Biochemist: The target is an isochorismatase-like domain-containing protein from Bacillales: MIRKTALLIIDAQVGIIEGQLGPVFQPSTLVQTLKKVREDAYSKGIPVLYVQDADVGEVGSDDFAIHPEIAPLPSETVIQKLATDSFHGTDLHEKLQALGINHLVITGCKTEYCIDSACRKATTLGYDVTLVKDGHSTSDNQVLSAEQIIAHHNTCLHGLGNIEPFILVRESTEDIFAPTHDSYR

The starting nanobody, numbered sequentially along its chain, is: QVQLVESGGGSVQAGGSLRLSCAASGSTSSLLAMAWFRQAPGKGREGVAVILADGTKYDAVKGRFTISQDNAKNTLYLQMNSLKPEDTAMYYCAAGRRFSPHGYGVGGRSIDYWGQGTQVTVSS

Structure prediction before any mutation:
Amino acid sequence: MIRKTALLIIDAQVGIIEGQLGPVFQPSTLVQTLKKVREDAYSKGIPVLYVQDADVGEVGSDDFAIHPEIAPLPSETVIQKLATDSFHGTDLHEKLQALGINHLVITGCKTEYCIDSACRKATTLGYDVTLVKDGHSTSDNQVLSAEQIIAHHNTCLHGLGNIEPFILVRESTEDIFAPTHDSYR
Amino acid sequence: QVQLVESGGGSVQAGGSLRLSCAASGSTSSLLAMAWFRQAPGKGREGVAVILADGTKYDAVKGRFTISQDNAKNTLYLQMNSLKPEDTAMYYCAAGRRFSPHGYGVGGRSIDYWGQGTQVTVSS
Repeated sequence: MIRKTALLIIDAQVGIIEGQLGPVFQPSTLVQTLKKVREDAYSKGIPVLYVQDADVGEVGSDDFAIHPEIAPLPSETVIQKLATDSFHGTDLHEKLQALGINHLVITGCKTEYCIDSACRKATTLGYDVTLVKDGHSTSDNQVLSAEQIIAHHNTCLHGLGNIEPFILVRESTEDIFAPTHDSYR
Repeated sequence: QVQLVESGGGSVQAGGSLRLSCAASGSTSSLLAMAWFRQAPGKGREGVAVILADGTKYDAVKGRFTISQDNAKNTLYLQMNSLKPEDTAMYYCAAGRRFSPHGYGVGGRSIDYWGQGTQVTVSS
């Protein structure tokens, strides 16, 4: 089966990554990984789409902006959302379908919120998912450290699916834009 | 259905302290988060501190401001220490029935209820 892949960068906004109310775990390392993954996508002709959460600063503010080191090209799709789920109330699914996409490589923030939601919803909508193991992050909460949350989600999401479509968790250093899902079916 | 009333604002010299209070009344059992926001002259409204129903706290002014809650009195507090002139702002109590994992520090679109605000002025 021919797979068409897109890279989805979710909520990689200054106000989340370097936010004053608590930056994500290892924010510089996350940005470097996202930058590398994006450059790999460009080298392979993989379309890159961004999602911004409109509840992260006022639109147009510095905090709302996608991190400058991974800023979208003028031609690239940027979708604004109000919900945790990147597909809810947006045209993300329609745009991905127009590109013929059936495999999503997912990165961004925050691991247990918008990343979790996007990974799970994508399988419900029929996408195979590759979650970039080192391409998402979050902050501590009352129960767990950010590092524990990241590791937990990498474990629990790996192999999670909705009958046919499912999630594989893969390192950024792998050939992540070449999906391996068919080897497990 | 929720009313929020702030108090405790005022003028203080740099290095001083203030404690802001926010009395909540009405259907408060449905709230998932309470927060303090501030707005300085010529600036947008920004989140200062958030407390979630599960006790998780976020704060933007580490080491100087502490958010706390007295559930028995339905009261939210902001203890402000080592105040600086840049802390001069109108401070708002805020509450929401929905959690926004990103939004309380940088925006308020998840906020359902706002107080009237209380002015804090820090002189040099």

Every structure and outcome here is computed, so the verdicts rest on predicted interfaces rather than experiments.

What does Arg109Leu do in the binder's CDR3?

Structural biologist: It is predicted to impair binding. Neither version settles into a reliable pose, so no contact explains why. The starting design remains the incumbent.

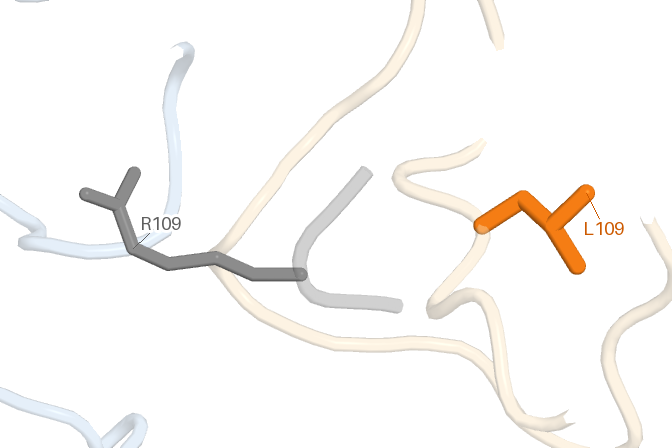
Arg109Leu, with the old binder overlaid on the new pose and no target residue near enough to draw; close-ups show old side chains in gray, new ones in orange and target residues in blue. The close-ups each come from a single predicted structure, whose polar contacts are dashed; the description keeps to bonds found in a majority of the models.

Biochemist: What about Thr56Asn, in CDR2?

Structural biologist: The prediction is essentially unchanged. One small polar side chain replaces another, and the binder's placement stays uncertain.

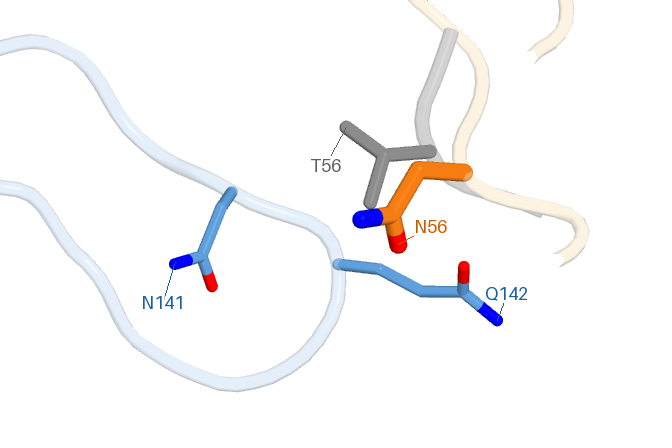
Thr56Asn with target Asn141 and Gln142.

Biochemist: And Phe99Asn with Pro101Ala, both in CDR3?

Structural biologist: That variant comes out about level. Removing an aromatic ring and freeing the backbone from proline yields no dependable docking.

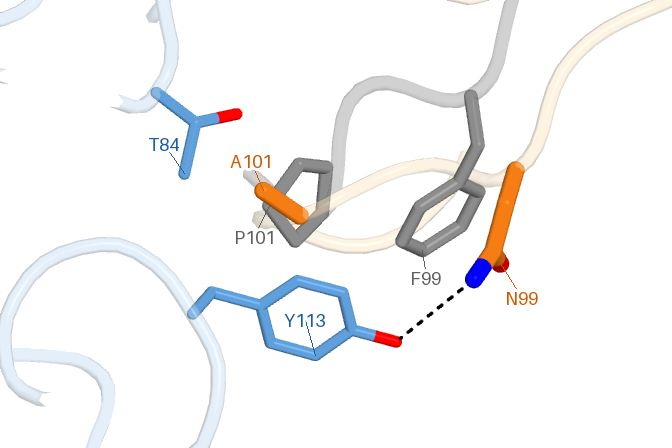
Phe99Asn and Pro101Ala with target Thr84 and Tyr113.

Biochemist: How do Asp59Trp in CDR2 and Gly105Asp in CDR3 fare together?

Structural biologist: They make little predicted difference. One loop gains bulk and the other a negative charge, but the pose remains unresolved.

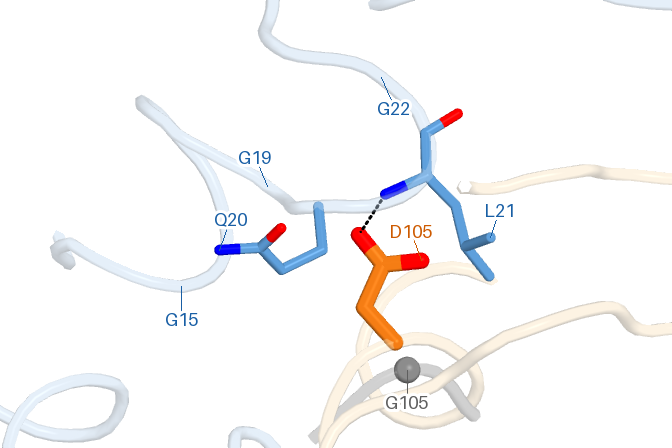
Gly105Asp with target Gln20, Leu21 and Gly22.

Biochemist: What happens with Thr56Val in CDR2?

Structural biologist: It is expected neither to help nor to hurt. Valine keeps threonine's shape without the hydroxyl, and there are still no trustworthy contacts to compare.

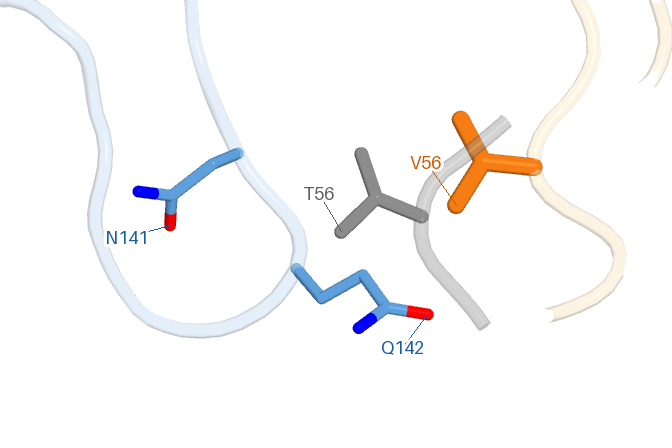
Thr56Val with target Asn141 and Gln142.

Biochemist: And next door, Gly55Leu?

Structural biologist: The prediction hardly moves. The added hydrophobic side chain leaves the binder without a defined site.

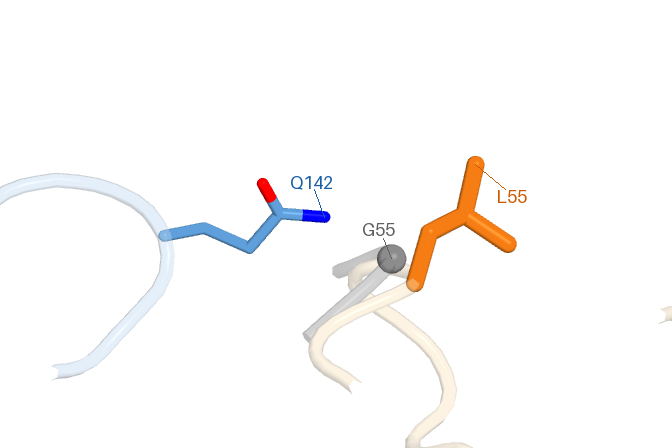
Gly55Leu with target Gln142.

Biochemist: What of Thr56His in CDR2 with Ser100Asn in CDR3?

Structural biologist: The pair roughly ties with the incumbent. Both positions get larger polar groups, and the docking stays ambiguous. The starting sequence still stands.

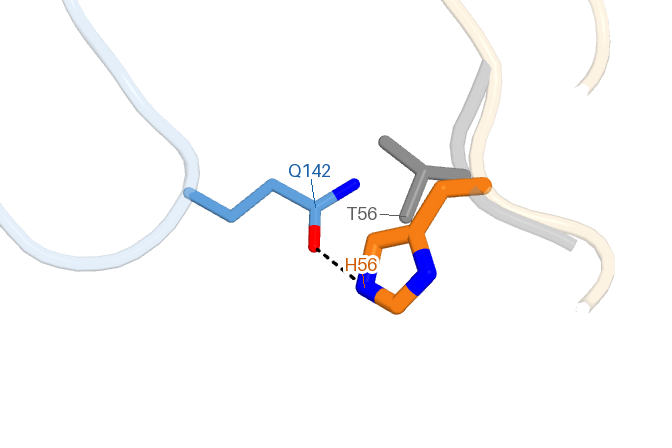
Thr56His with target Gln142, the old binder overlaid on the new pose.

Biochemist: What does Gly108Pro do in CDR3?

Structural biologist: The modelled interface improves greatly. A credible pose appears, with the proline resting against Asp55, Gly57 and Glu58 in a target loop. Glycine is very flexible, whereas proline's ring restricts the backbone, so I infer that it holds CDR3 in a suitable shape while adding a surface to pack with. This variant becomes the incumbent.

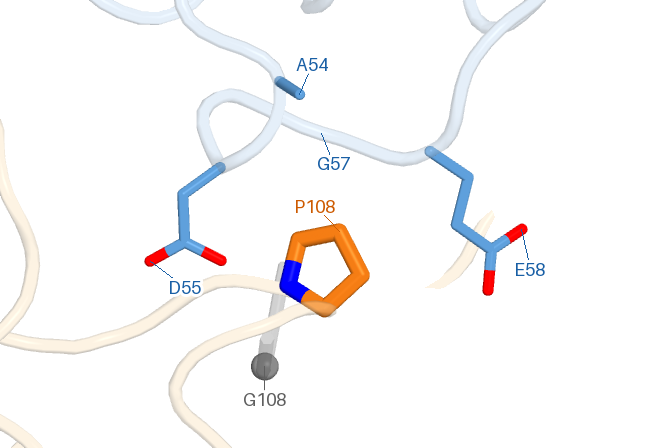
Gly108Pro with target Ala54, Asp55, Gly57 and Glu58.

Biochemist: On that background, what about Tyr58Asn in CDR2 with Gly103Ile, Tyr104Trp and Val106Tyr in CDR3?

Structural biologist: The set comes out behind in the prediction, and the pose shifts. Asn58 keeps the tyrosine's light contact with target Leu21 but not Asp140, and Ile103 loses the glycine's brush with target Tyr113. Trp104 packs against the target's Leu21 instead of Lys110, while Tyr106 trades glancing contacts with Leu21 and Asp55 for packing on Gly57 and Glu58.

Binder Pro108 gains target Leu82. Binder Pro101 gains target Tyr113 but gives up Asp55, Ala83 and its backbone hydrogen bond to Thr84. Extra bulk may displace CDR3, though no single swap can be blamed.

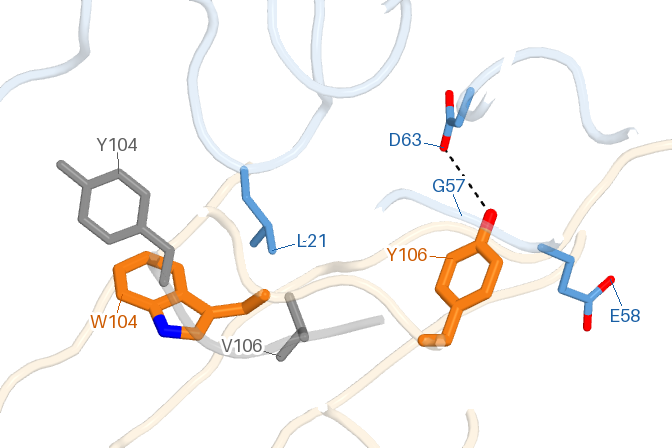
Tyr104Trp and Val106Tyr with target Leu21, Gly57, Glu58 and Asp63, the old binder overlaid on the new pose.

Biochemist: And Asp59Ser in CDR2 with Tyr104Pro, Gly107Arg and Pro108Ile in CDR3?

Structural biologist: The modelled interface deteriorates sharply, leaving no reliable pose. Asp59 has no consistent partner in the incumbent, but Tyr104 lies against target Lys110, Gly107 grazes target Asp55, and Pro108 sits on that same loop. Losing the proline is a plausible cause, but the other swaps could contribute.

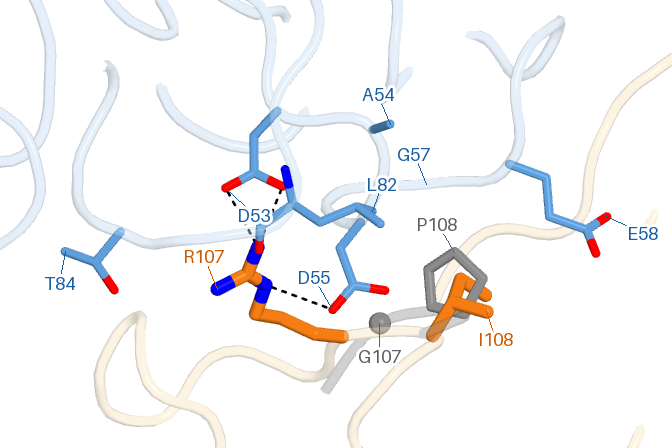
Gly107Arg and Pro108Ile with target residues including Asp55, Gly57 and Glu58.

Biochemist: How about Tyr58Gly in CDR2 with Pro101Phe, Gly103Pro and Gly107Ser in CDR3?

Structural biologist: That falls far behind in the prediction, and the docking becomes uncertain. The incumbent's Pro101 nestles against target Asp55, Leu82, Ala83 and Thr84, with a backbone hydrogen bond to the last; the other replaced residues touch only lightly. Phenylalanine may be too large there, or the loop may need its glycines. This variant cannot distinguish those explanations.

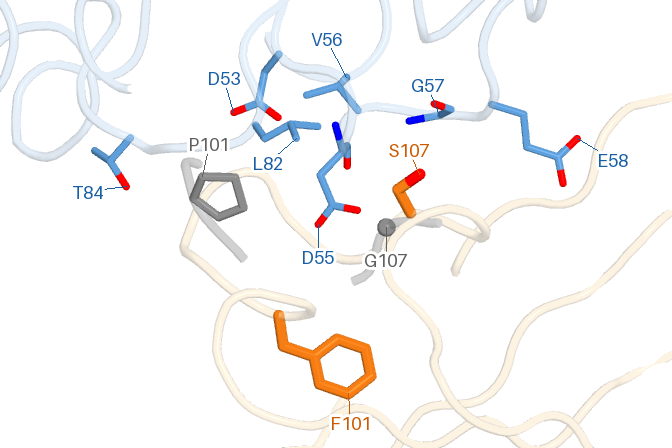
Pro101Phe and Gly107Ser with target residues including Asp55, Leu82 and Thr84, the variant overlaid on the earlier design's pose.

Biochemist: What does Ser110Ile do in CDR3?

Structural biologist: It is expected to hurt binding badly. Serine hydrogen-bonds to target Asp55 through both backbone and side chain, and with isoleucine no convincing pose survives. A branched hydrocarbon offers the carboxylate no hydrogen bond and may crowd it.

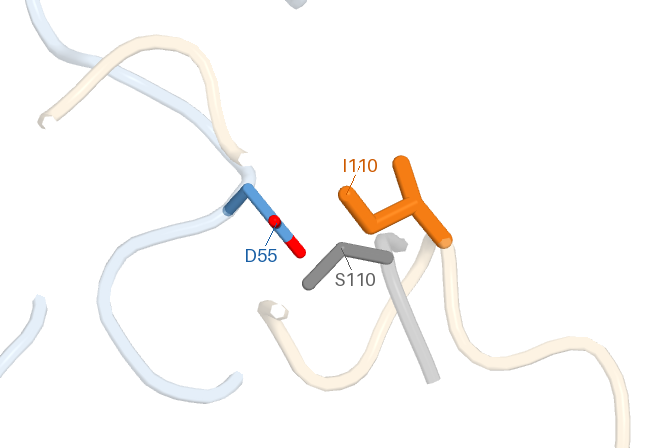
Ser110Ile with target Asp55.

Biochemist: And Ser110Asn at the same position?

Structural biologist: It is predicted to impair binding, though less severely. The backbone bond to target Asp55 persists, but the side-chain bond disappears. Asparagine can donate hydrogen bonds, so serine's short reach and geometry probably matter as well as its polarity. The Gly108Pro design remains the incumbent.

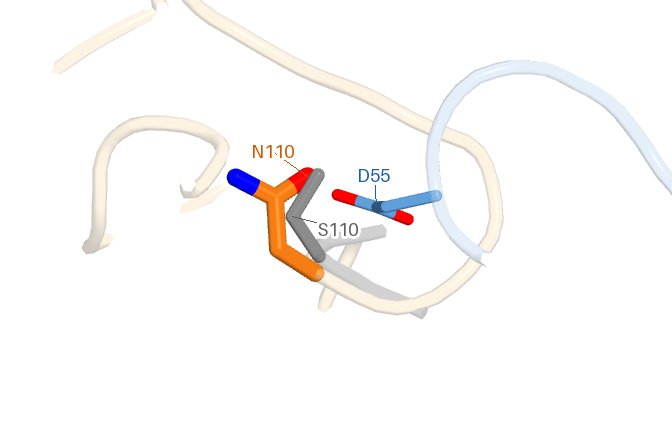
Ser110Asn with target Asp55.

Biochemist: What about Ala33Gln in CDR1 with Pro101Ser, Gly105Ala and Arg109Ile in CDR3?

Structural biologist: Together they come out ahead in the prediction and are carried forward. Ser101 gains a hydrogen bond to target Asp53 and keeps the Ala83 packing and backbone bond to Thr84, while shedding proline's other packing. Ile109 preserves arginine's contacts with target Ala54, Asp55 and Leu82, including the backbone bond to Asp55, so positive charge seems unnecessary there.

Ala105 newly grazes target Leu21, position 33 has no steady contact either way, and binder Ser100 loses a hydrogen bond to target Asp55. A hydroxyl suits Asp53 chemically, but the credit belongs to the whole set.

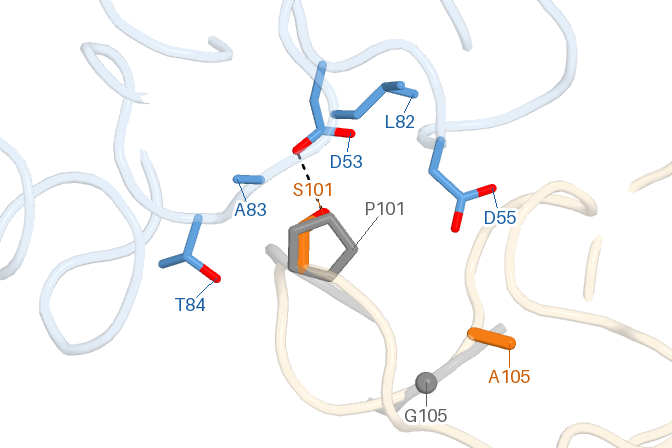
Pro101Ser and Gly105Ala with target Asp53, Asp55, Leu82, Ala83 and Thr84.

Biochemist: How does Ser110Glu fare in that CDR3?

Structural biologist: The modelled interface deteriorates. Serine's hydrogen bonds to target Asp55 give way to a negative charge beside that carboxylate, which presumably repels it. As with isoleucine and asparagine, the hydroxyl's bond goes unreplaced, so serine stays.

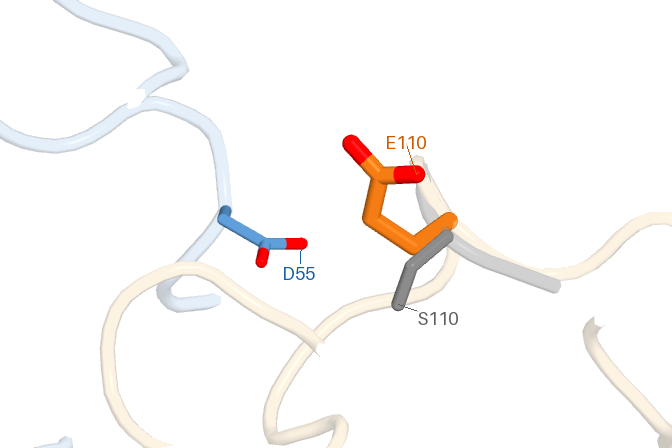
Ser110Glu with target Asp55.

Biochemist: And Gly96Ser with Phe99Arg, both in CDR3?

Structural biologist: The pair is predicted to improve binding and becomes the incumbent. Phenylalanine makes no steady contact, whereas arginine, a long hydrogen-bond donor, reaches target Tyr113. Binder His102 gains a backbone hydrogen bond to target Lys110, while framework Arg45 loses packing against target Glu58. Position 96 has no regular target partner before or after, but serine might shape the loop, so I cannot credit arginine alone.

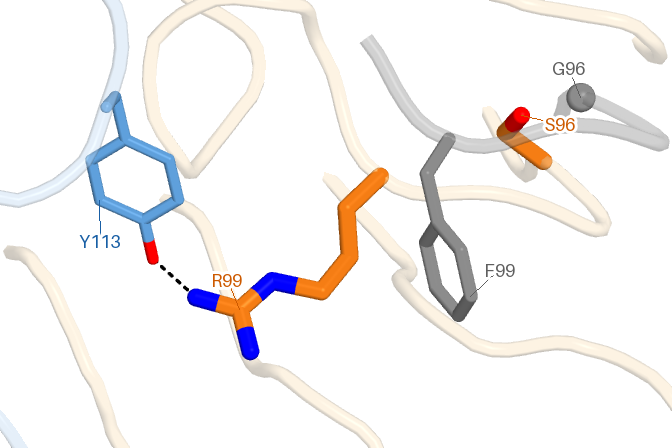
Gly96Ser and Phe99Arg with target Tyr113.

Biochemist: Which design is best overall?

Structural biologist: That last variant, which combines Ala33Gln, Gly96Ser, Phe99Arg, Pro101Ser, Gly105Ala, Gly108Pro and Arg109Ile. It comes out far ahead of the start in the prediction, although confidence in its interface is only moderate.

Its sequence is: QVQLVESGGGSVQAGGSLRLSCAASGSTSSLLQMAWFRQAPGKGREGVAVILADGTKYDAVKGRFTISQDNAKNTLYLQMNSLKPEDTAMYYCAASRRRSSHGYAVGPISIDYWGQGTQVTVSS

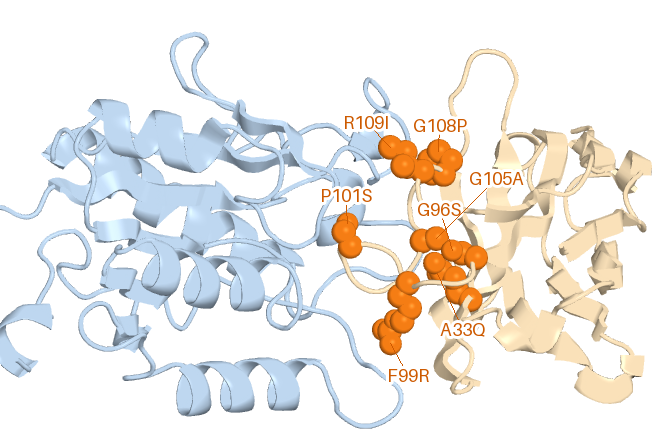
The final complex, with the target pale blue, the binder pale orange and side chains that differ from the start as orange spheres.

Biochemist: So what does this target want from a binder?

Structural biologist: The predictions favor a CDR3 fitted against the target's acidic loop from Ala54 to Glu58. The clearest preferences are a rigid proline at binder position 108 and a small hydroxyl at 110, facing target Asp55. Around them, binder Val106, Gly107 and Ile109 make backbone hydrogen bonds to that loop, and Ile109 also packs against target Leu82.

With less certainty, since they arrive alongside other swaps, the predictions favor hydrogen-bond donors at binder 101 and 99: serine for target Asp53 and arginine for target Tyr113. In the final model, binder Val50, Tyr58, Ala60 and Tyr104 give target Leu21 a hydrophobic surround, and His102 packs against target Ile16. Binder Thr56 and Tyr58 hydrogen-bond to target Gln142 and Asp140 respectively, and binder Arg45 forms a salt bridge with target Glu58.

The predictions argue against larger or acidic side chains at binder 110, and against the combinations that replace Pro108 or put bulky residues at 101 or 103. Binder Glu46 also remains near target Asp63, a possible repulsion that no variant tests.